# Mutational analysis of a minibinder against a bacterial DUF4258 protein

Target, a bacterial DUF4258 domain-containing protein: MEHTENQWTLDQEAFEAQIQAGDFSVRPHAMQHAVKEGFTIGDMVDVALRGLMLEEYPDRRRRLIYADVDVAGMRVPLHVICEHRQPDAPVDFVTAYIVADADWETPTRRRRRR

Starting design, a 68-residue minibinder: GKKTYTFLSDDPEIKAFIEFLKTNPGRDPYFSMKDYPDTWFKFKSASEKKIDGKTYYELEAEVVRELQ

Predicted starting complex, target first:
Amino acid sequence: MEHTENQWTLDQEAFEAQIQAGDFSVRPHAMQHAVKEGFTIGDMVDVALRGLMLEEYPDRRRRLIYADVDVAGMRVPLHVICEHRQPDAPVDFVTAYIVADADWETPTRRRRRR
Amino acid sequence: GKKTYTFLSDDPEIKAFIEFLKTNPGRDPYFSMKDYPDTWFKFKSASEKKIDGKTYYELEAEVVRELQ
Repeated sequence: MEHTENQWTLDQEAFEAQIQAGDFSVRPHAMQHAVKEGFTIGDMVDVALRGLMLEEYPDRRRRLIYADVDVAGMRVPLHVICEHRQPDAPVDFVTAYIVADADWETPTRRRRRR
Repeated sequence: GKKTYTFLSDDPEIKAFIEFLKTNPGRDPYFSMKDYPDTWFKFKSASEKKIDGKTYYELEAEVVRELQ
């Protein structure tokens, strides 16, 4: 399929390959959430590789990816924001968090701004 | 229309989940249970109970409606 959308050259195969090769980094904000909320870097990687892309942020080359993970014996929805600027670049885990009611009406529906 | 469920568990990992909530006030994380794999709940409350000398956690959860 051609990239007729031309949305900052999104390349899912390259994205996954970089993560699977270990060519990624985790920003401090994402790590803070992981420590406080009880999920791991492995959970973030799993979400990035198998999750559903909910939103794109082309200006920053970012995507929001969702999947459920196990935390404290419960299945919880985890959101991960990744930045990937070009196919051979490292993937950057910008932030991650367990989805909460305060900002999301459901795990896939963002509350509208008031 | 909100459905509320109460669950009783002696699983030590659910204690860790409750402790997470106590250290992060104002968080209402969404979760799912084995018997309801296609339903998201949000946490409402928990209490500790003793039944025959063994500690159990009673979890109250509210069903989340997904808009599709």

The target site combines a largely nonpolar stretch, from Val71 through Met74 to Pro77, with the segment from Ile98 to Pro107, which contains the acidic Asp101. Lys36 and Glu37 lie in an adjoining helix. The binder meets this surface mainly with its first helix, residues 27 to 33, and a strand bearing Trp40.

All structures and binding effects described here are computed, not measured. Each trial adds a mutation to the parent, the best design up to that point.

## 1. p.Tyr30Arg

The mutation p.Tyr30Arg is predicted to be strongly deleterious, and the parent is kept. The binder's loop residue Tyr30 lies against target Pro77, Val99, Ala100, Asp101, Thr106 and Pro107, with a main-chain hydrogen bond to Val99. The variant cannot be placed reliably on the target. Although Asp101 is close, a charged guanidinium group probably suits these mostly nonpolar surroundings poorly.

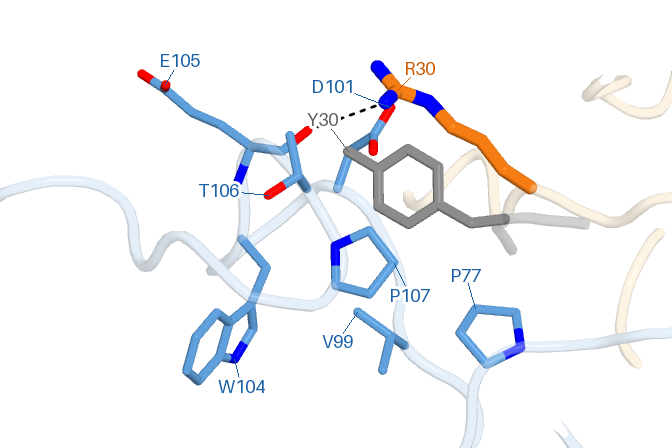
Binder p.Tyr30Arg, with the old side chain in gray, the new one in orange, and target residues including Pro77, Val99 and Asp101 in blue. Here and below, any dashes link polar atoms that lie close in one sampled model; the text follows the consensus of the predictions, so the two can differ.

## 2. p.Trp40Ile

For p.Trp40Ile, the predicted effect is severely deleterious, so the parent stands. From the binder's second strand, Trp40 covers target Asp68, Val76, Pro77 and Pro107. With isoleucine, no dependable binding mode emerges. Prolines stack well against aromatic rings, and a short branched side chain presumably cannot replace the broad indole face.

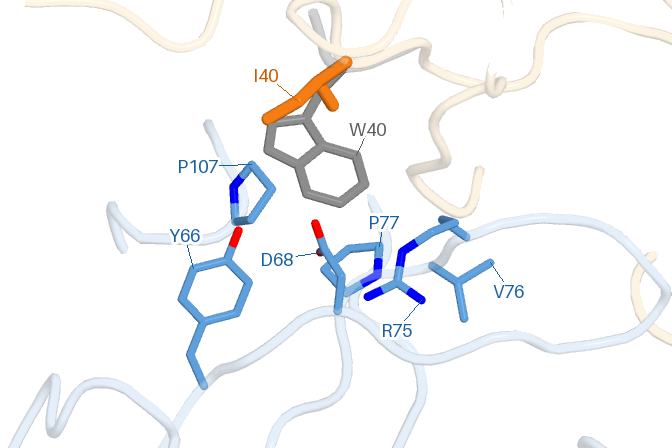
Binder p.Trp40Ile near target Asp68, Val76, Pro77 and Pro107.

## 3. p.Tyr30Leu

The mutation p.Tyr30Leu is predicted to be strongly beneficial and is carried forward. Leucine retains contact with target Pro77, Val99, Asp101 and Pro107, along with the main-chain bond to Val99. It gives up tyrosine's hydrogen bonds to Asp101 and to the backbone of Trp104 and Glu105.

Elsewhere, binder Arg27 and Arg65 form salt bridges with target Asp103 and Asp101, respectively, while binder Lys42 loses its bridge to Asp101. Binder Leu59 also reaches target Met74. Nonpolar packing may matter more at position 30 than the hydroxyl's bonds, although the surrounding rearrangement could also contribute.

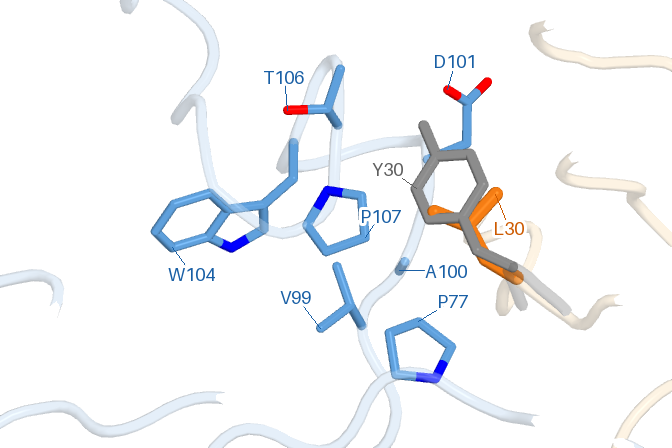
Binder p.Tyr30Leu among target Pro77, Val99, Asp101 and Pro107.

## 4. p.Ile14Thr

A strongly deleterious effect is predicted for p.Ile14Thr, which is discarded. Ile14, in the binder's first helix, rests against target Met74, whereas threonine only grazes target Ala72. Binder Arg65 also loses its salt bridge with target Asp101. The smaller, more polar residue likely leaves the hydrophobic methionine less well covered.

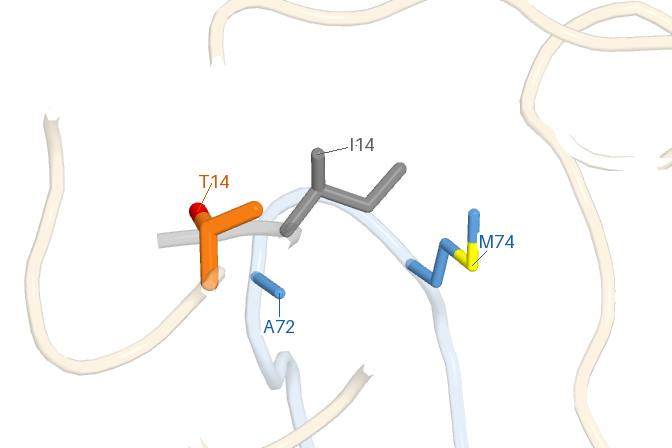
Binder p.Ile14Thr beside target Ala72 and Met74.

## 5. p.Ser32Gln

The mutation p.Ser32Gln is predicted to be highly deleterious and is not retained. Binder Ser32 hydrogen-bonds to the backbone of target Arg75 through both its main chain and its hydroxyl. Glutamine keeps only the main-chain bond. Binder Lys42 regains its bridge to target Asp101, but binder Arg27 loses its own to target Asp103. Serine's short reach appears suited to bonding where the backbones run close together.

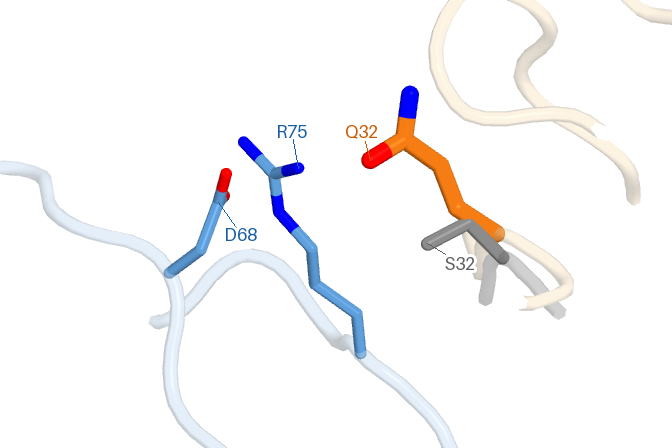
Binder p.Ser32Gln near target Asp68 and Arg75.

## 6. p.Ser32Trp

With p.Ser32Trp, the prediction is again strongly deleterious, and serine stays. The parent's bonds to target Arg75 give way to a complex whose arrangement is uncertain. Tryptophan lacks the hydroxyl and may crowd the paired backbones. Together with glutamine, it suggests that this loop position favors a small polar residue.

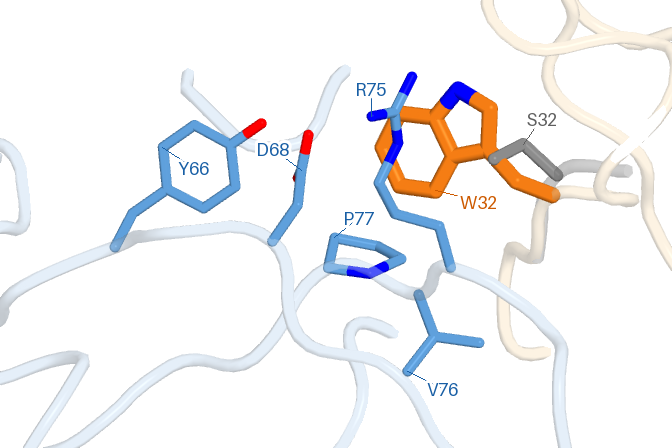
Binder p.Ser32Trp near target Tyr66, Arg75 and Pro77.

## 7. p.Pro29Lys

The mutation p.Pro29Lys is predicted to be beneficial, and the variant becomes the parent. Binder Pro29 only brushes target Ile98, Val99 and Ala100. Lysine forms a salt bridge with target Glu37, donates a hydrogen bond to the Ile98 backbone, and lies along Ile98 and Ala100. Its hydrocarbon stem and charged tip plausibly match a nonpolar patch that ends in an acid.

Nearby, binder Phe17 replaces Phe20 against target Ile98. Binder Asp28 gains a hydrogen bond to the backbone of target Asp101 as binder Arg27 loses one.

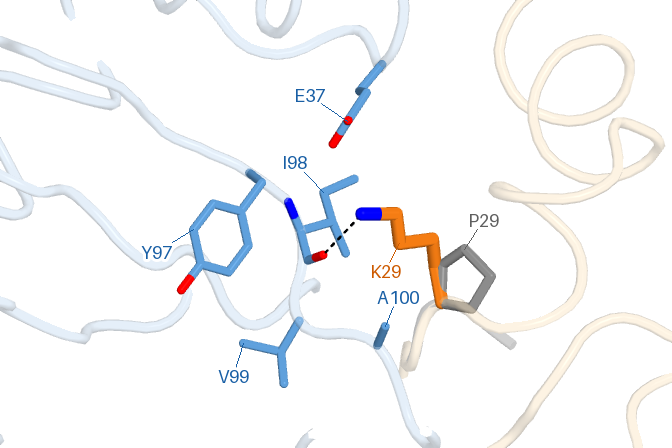
Binder p.Pro29Lys with target Glu37, Ile98 and Ala100.

## 8. p.Phe31Asn

The predicted consequence of p.Phe31Asn is severely deleterious, leaving the parent in place. The binder's loop residue Phe31 leans on target Met74, and the asparagine variant has no well-defined placement. Aromatic rings interact favorably with methionine's sulfur and methyl group, an interaction that a small amide is unlikely to replace.

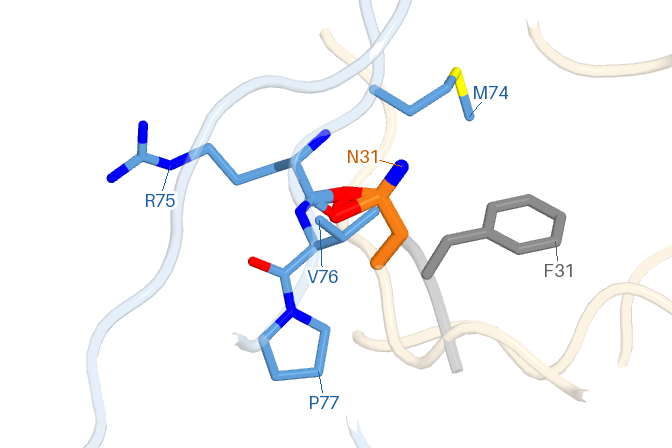
Binder p.Phe31Asn beside target Met74, Arg75 and Val76.

## 9. p.Leu30Pro

The mutation p.Leu30Pro is predicted to be strongly deleterious and is dropped. Binder Leu30 contacts target Pro77, Asp101 and Pro107 and pairs its backbone with Val99, but the proline variant yields no trustworthy complex. Proline has no amide hydrogen and restricts the main chain, so it probably disrupts this pairing. Hydrophobicity alone appears insufficient here.

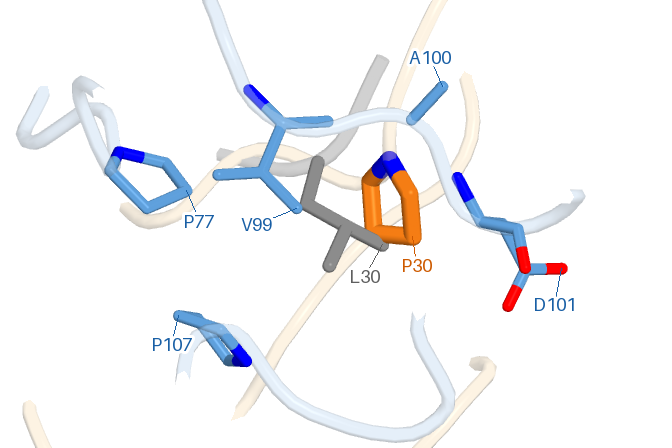
Binder p.Leu30Pro, laid onto the earlier design's pose, with target Pro77, Val99 and Pro107.

## 10. p.Phe17Ile

Strongly deleterious is also the prediction for p.Phe17Ile, so the parent is unchanged. From the binder's first helix, Phe17 spans target Val71, Met74, Val76 and Ile98, while isoleucine reaches only Met74. The helix's contacts shift as well: binder Phe20 and Leu21 now meet Met74, and binder Ile14 leaves it. The ring's reach seems necessary to fill this hydrophobic patch and seat the helix.

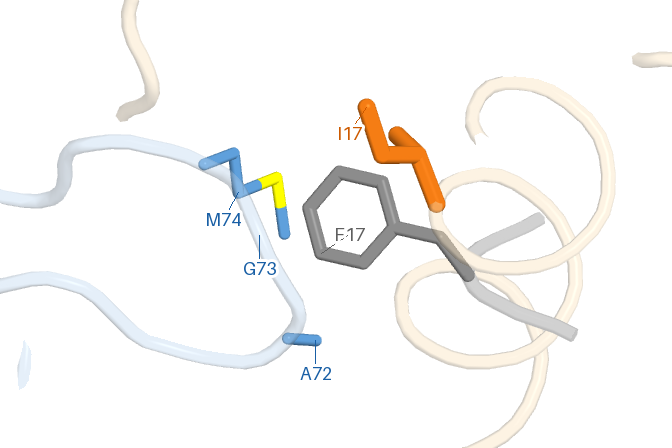
Binder p.Phe17Ile, with the old binder laid onto the new pose, near target Ala72, Gly73 and Met74.

## 11. p.Phe20Leu

The mutation p.Phe20Leu is predicted to have a large deleterious effect and is set aside. Binder Phe20, a helical turn beyond Phe17, lies against target Lys36 and Glu37. Leucine keeps only Glu37, and binder Phe17 loses target Ile98. Charged residues have nonpolar stems, which a flat ring may cover better than leucine does.

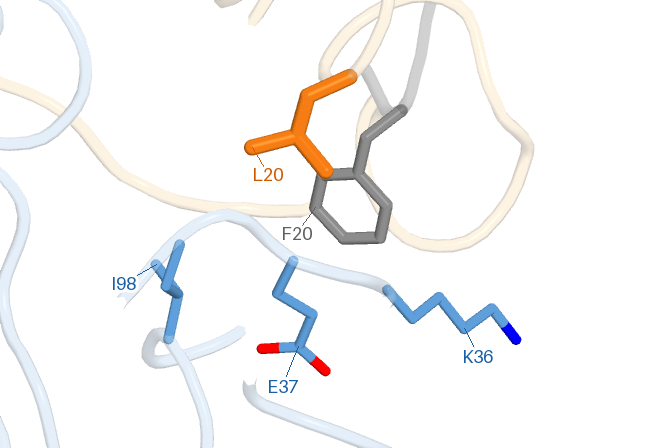
Binder p.Phe20Leu near target Lys36, Glu37 and Ile98.

## 12. p.Phe31Val

For p.Phe31Val, a strongly deleterious outcome is predicted, and phenylalanine is kept. Valine loses the contact with target Met74 and makes only marginal contact with target Arg75 and Val76. Binder Phe17 again separates from target Ile98. Since both polar asparagine and nonpolar valine fare poorly, position 31 probably needs size, and perhaps aromaticity.

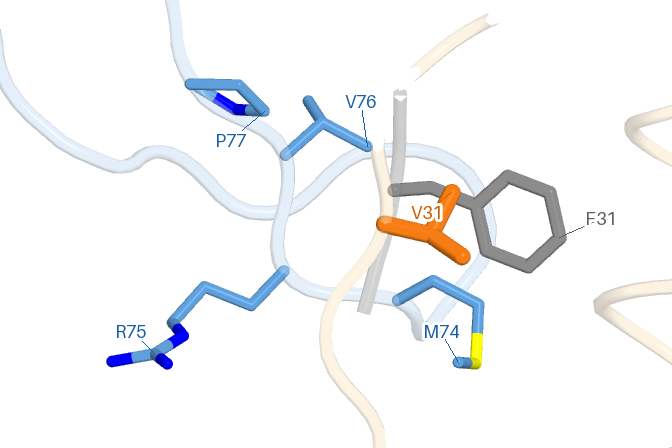
Binder p.Phe31Val with target Met74, Arg75 and Val76.

## 13. p.Asp11Arg

The mutation p.Asp11Arg is predicted to be neutral and does not displace the parent. Asp11, in a loop before the binder's first helix, skims target Ala72 and Gly73. Arginine contacts both more fully but forms no salt bridge. That a charge reversal matters so little suggests a peripheral, exposed position.

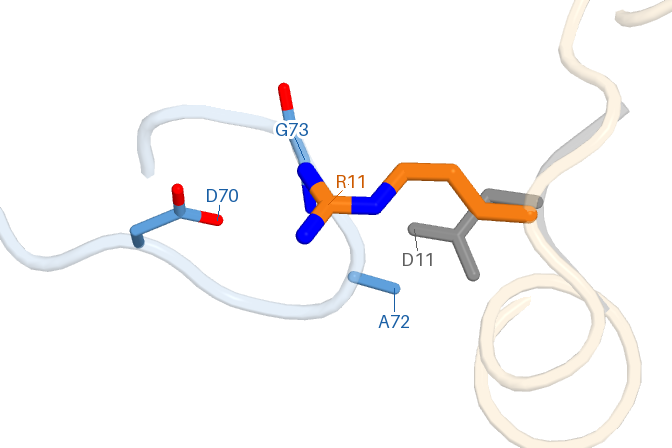
Binder p.Asp11Arg near target Asp70, Ala72 and Gly73.

## 14. p.Leu30Trp

A neutral effect is predicted for p.Leu30Trp, so leucine remains. Tryptophan preserves the main-chain bond to target Val99, extends to Trp104, Glu105 and Thr106, and hydrogen-bonds to Asp101. Binder Trp40 gains contact with target Asp68 and Val76, while binder Leu59 leaves target Met74. The site evidently has room for a large ring, but the gains may be offset by losses elsewhere.

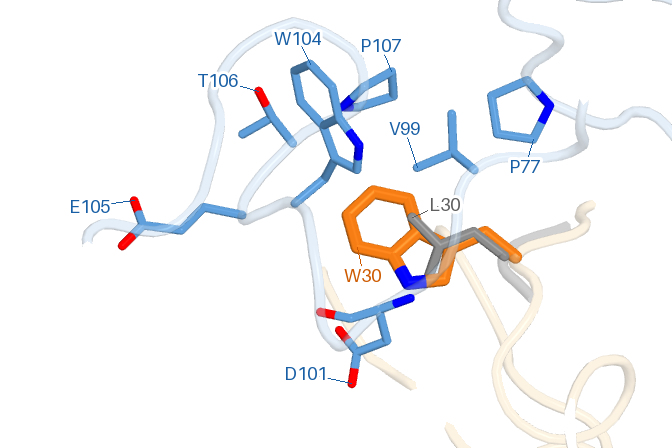
Binder p.Leu30Trp among target Pro77, Asp101, Trp104 and Pro107.

## 15. p.Leu30Phe

The mutation p.Leu30Phe is likewise predicted to be neutral and is not adopted. Phenylalanine keeps leucine's contacts and backbone pairing, and adds packing against target Val99 and Ala100. Several large hydrophobic residues thus appear interchangeable here. Tyrosine's poorer showing might reflect its hydroxyl, but it was assessed before p.Pro29Lys, and the contacts do not settle the question.

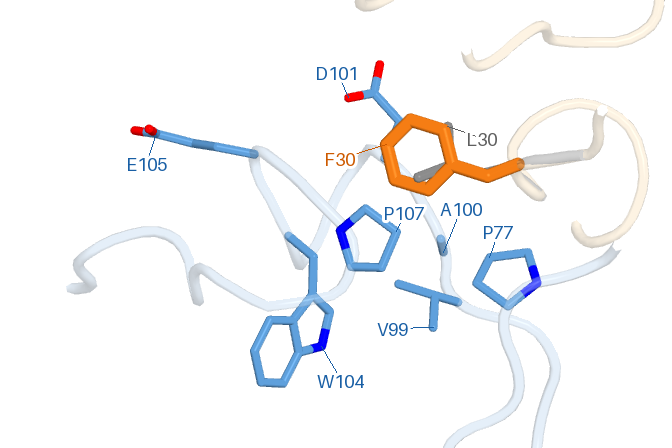
Binder p.Leu30Phe among target Pro77, Val99, Ala100 and Pro107.

## 16. p.Phe20Glu

With p.Phe20Glu, the predicted effect is highly deleterious, and the parent is retained. Glutamate touches target Lys36 without forming a salt bridge and loses target Glu37, whose charge may repel it. As with leucine, binder Phe17 parts from target Ile98 and binder Lys29 from target Ala100. The shared losses suggest that the Phe20 ring also supports its neighbors.

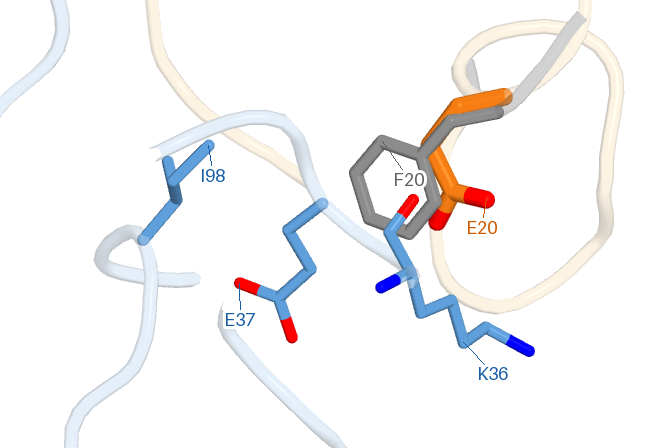
Binder p.Phe20Glu beside target Lys36, Glu37 and Ile98.

## 17. p.Asp11Leu

The mutation p.Asp11Leu is predicted to be neutral, and the parent continues unchanged. Like aspartate, leucine makes only glancing contact with target Ala72 and Gly73. Acidic, basic and nonpolar residues all perform similarly at binder position 11, consistent with its contributing little to the interface.

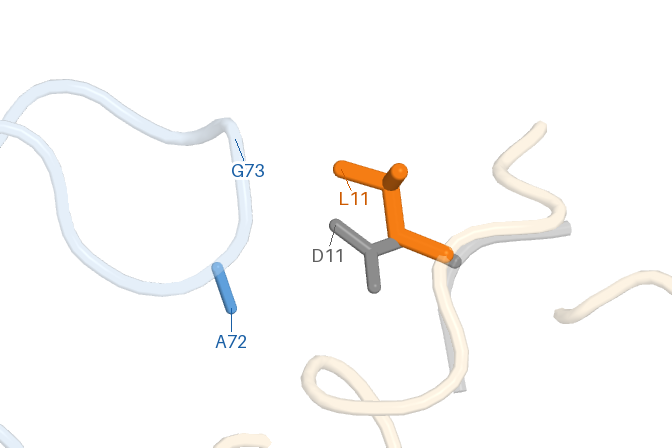
Binder p.Asp11Leu near target Ala72 and Gly73.

## 18. p.Asp28Asn

The prediction for p.Asp28Asn is neutral, so aspartate stays. Asp28, in the binder's second helix, hydrogen-bonds to the backbone of target Asp101 and Ala102, but sits near the negative charge of Asp101. Asparagine removes that charge pairing and keeps the main-chain bond and the bond to Ala102, while losing the side-chain bond to Asp101. The two effects may cancel.

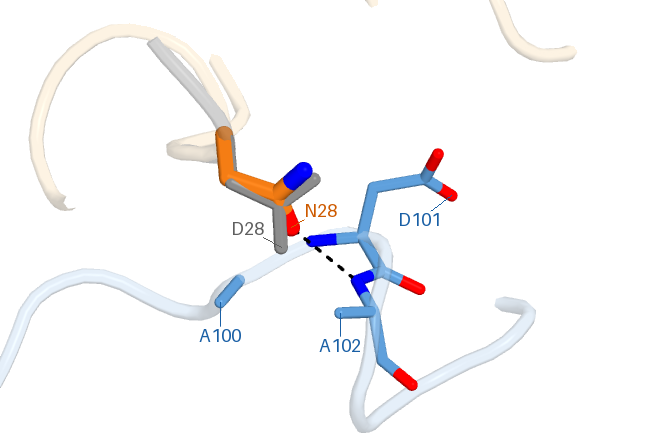
Binder p.Asp28Asn with target Ala100, Asp101 and Ala102.

## The resulting design and the requirements of the site

The best design is p.Pro29Lys + p.Tyr30Leu, with a confidently modelled interface and a large predicted improvement over the start.

Final sequence: GKKTYTFLSDDPEIKAFIEFLKTNPGRDKLFSMKDYPDTWFKFKSASEKKIDGKTYYELEAEVVRELQ

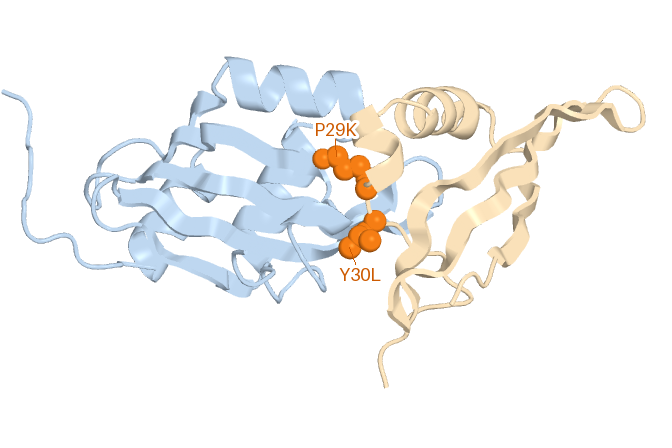
The final complex, with the target in pale blue, the binder in pale orange, and the side chains that differ from the start as orange spheres.

The predictions favor a binder that surrounds target Met74 with substantial hydrophobic side chains: isoleucine at position 14 and phenylalanine at 17 and 31. They also favor Phe20 against target Lys36 and Glu37, and Trp40 against target Pro77 and Pro107. Every smaller or more polar replacement tried at these positions is predicted to be strongly deleterious.

In the binder's central loop, the preferred residues are a lysine at 29 to reach target Glu37, a leucine, phenylalanine or tryptophan at 30, and a serine at 32. The backbone pairings with target Val99 and Arg75 are best preserved. Arginine or proline at 30 and longer side chains at 32 are to be avoided, and tyrosine at 30 is less favored than leucine. Position 11 tolerates varied chemistry, and position 28 accepts aspartate or asparagine. Additional contacts do not by themselves improve predicted binding, which appears to depend on fitting the nonpolar patches while keeping the backbones paired.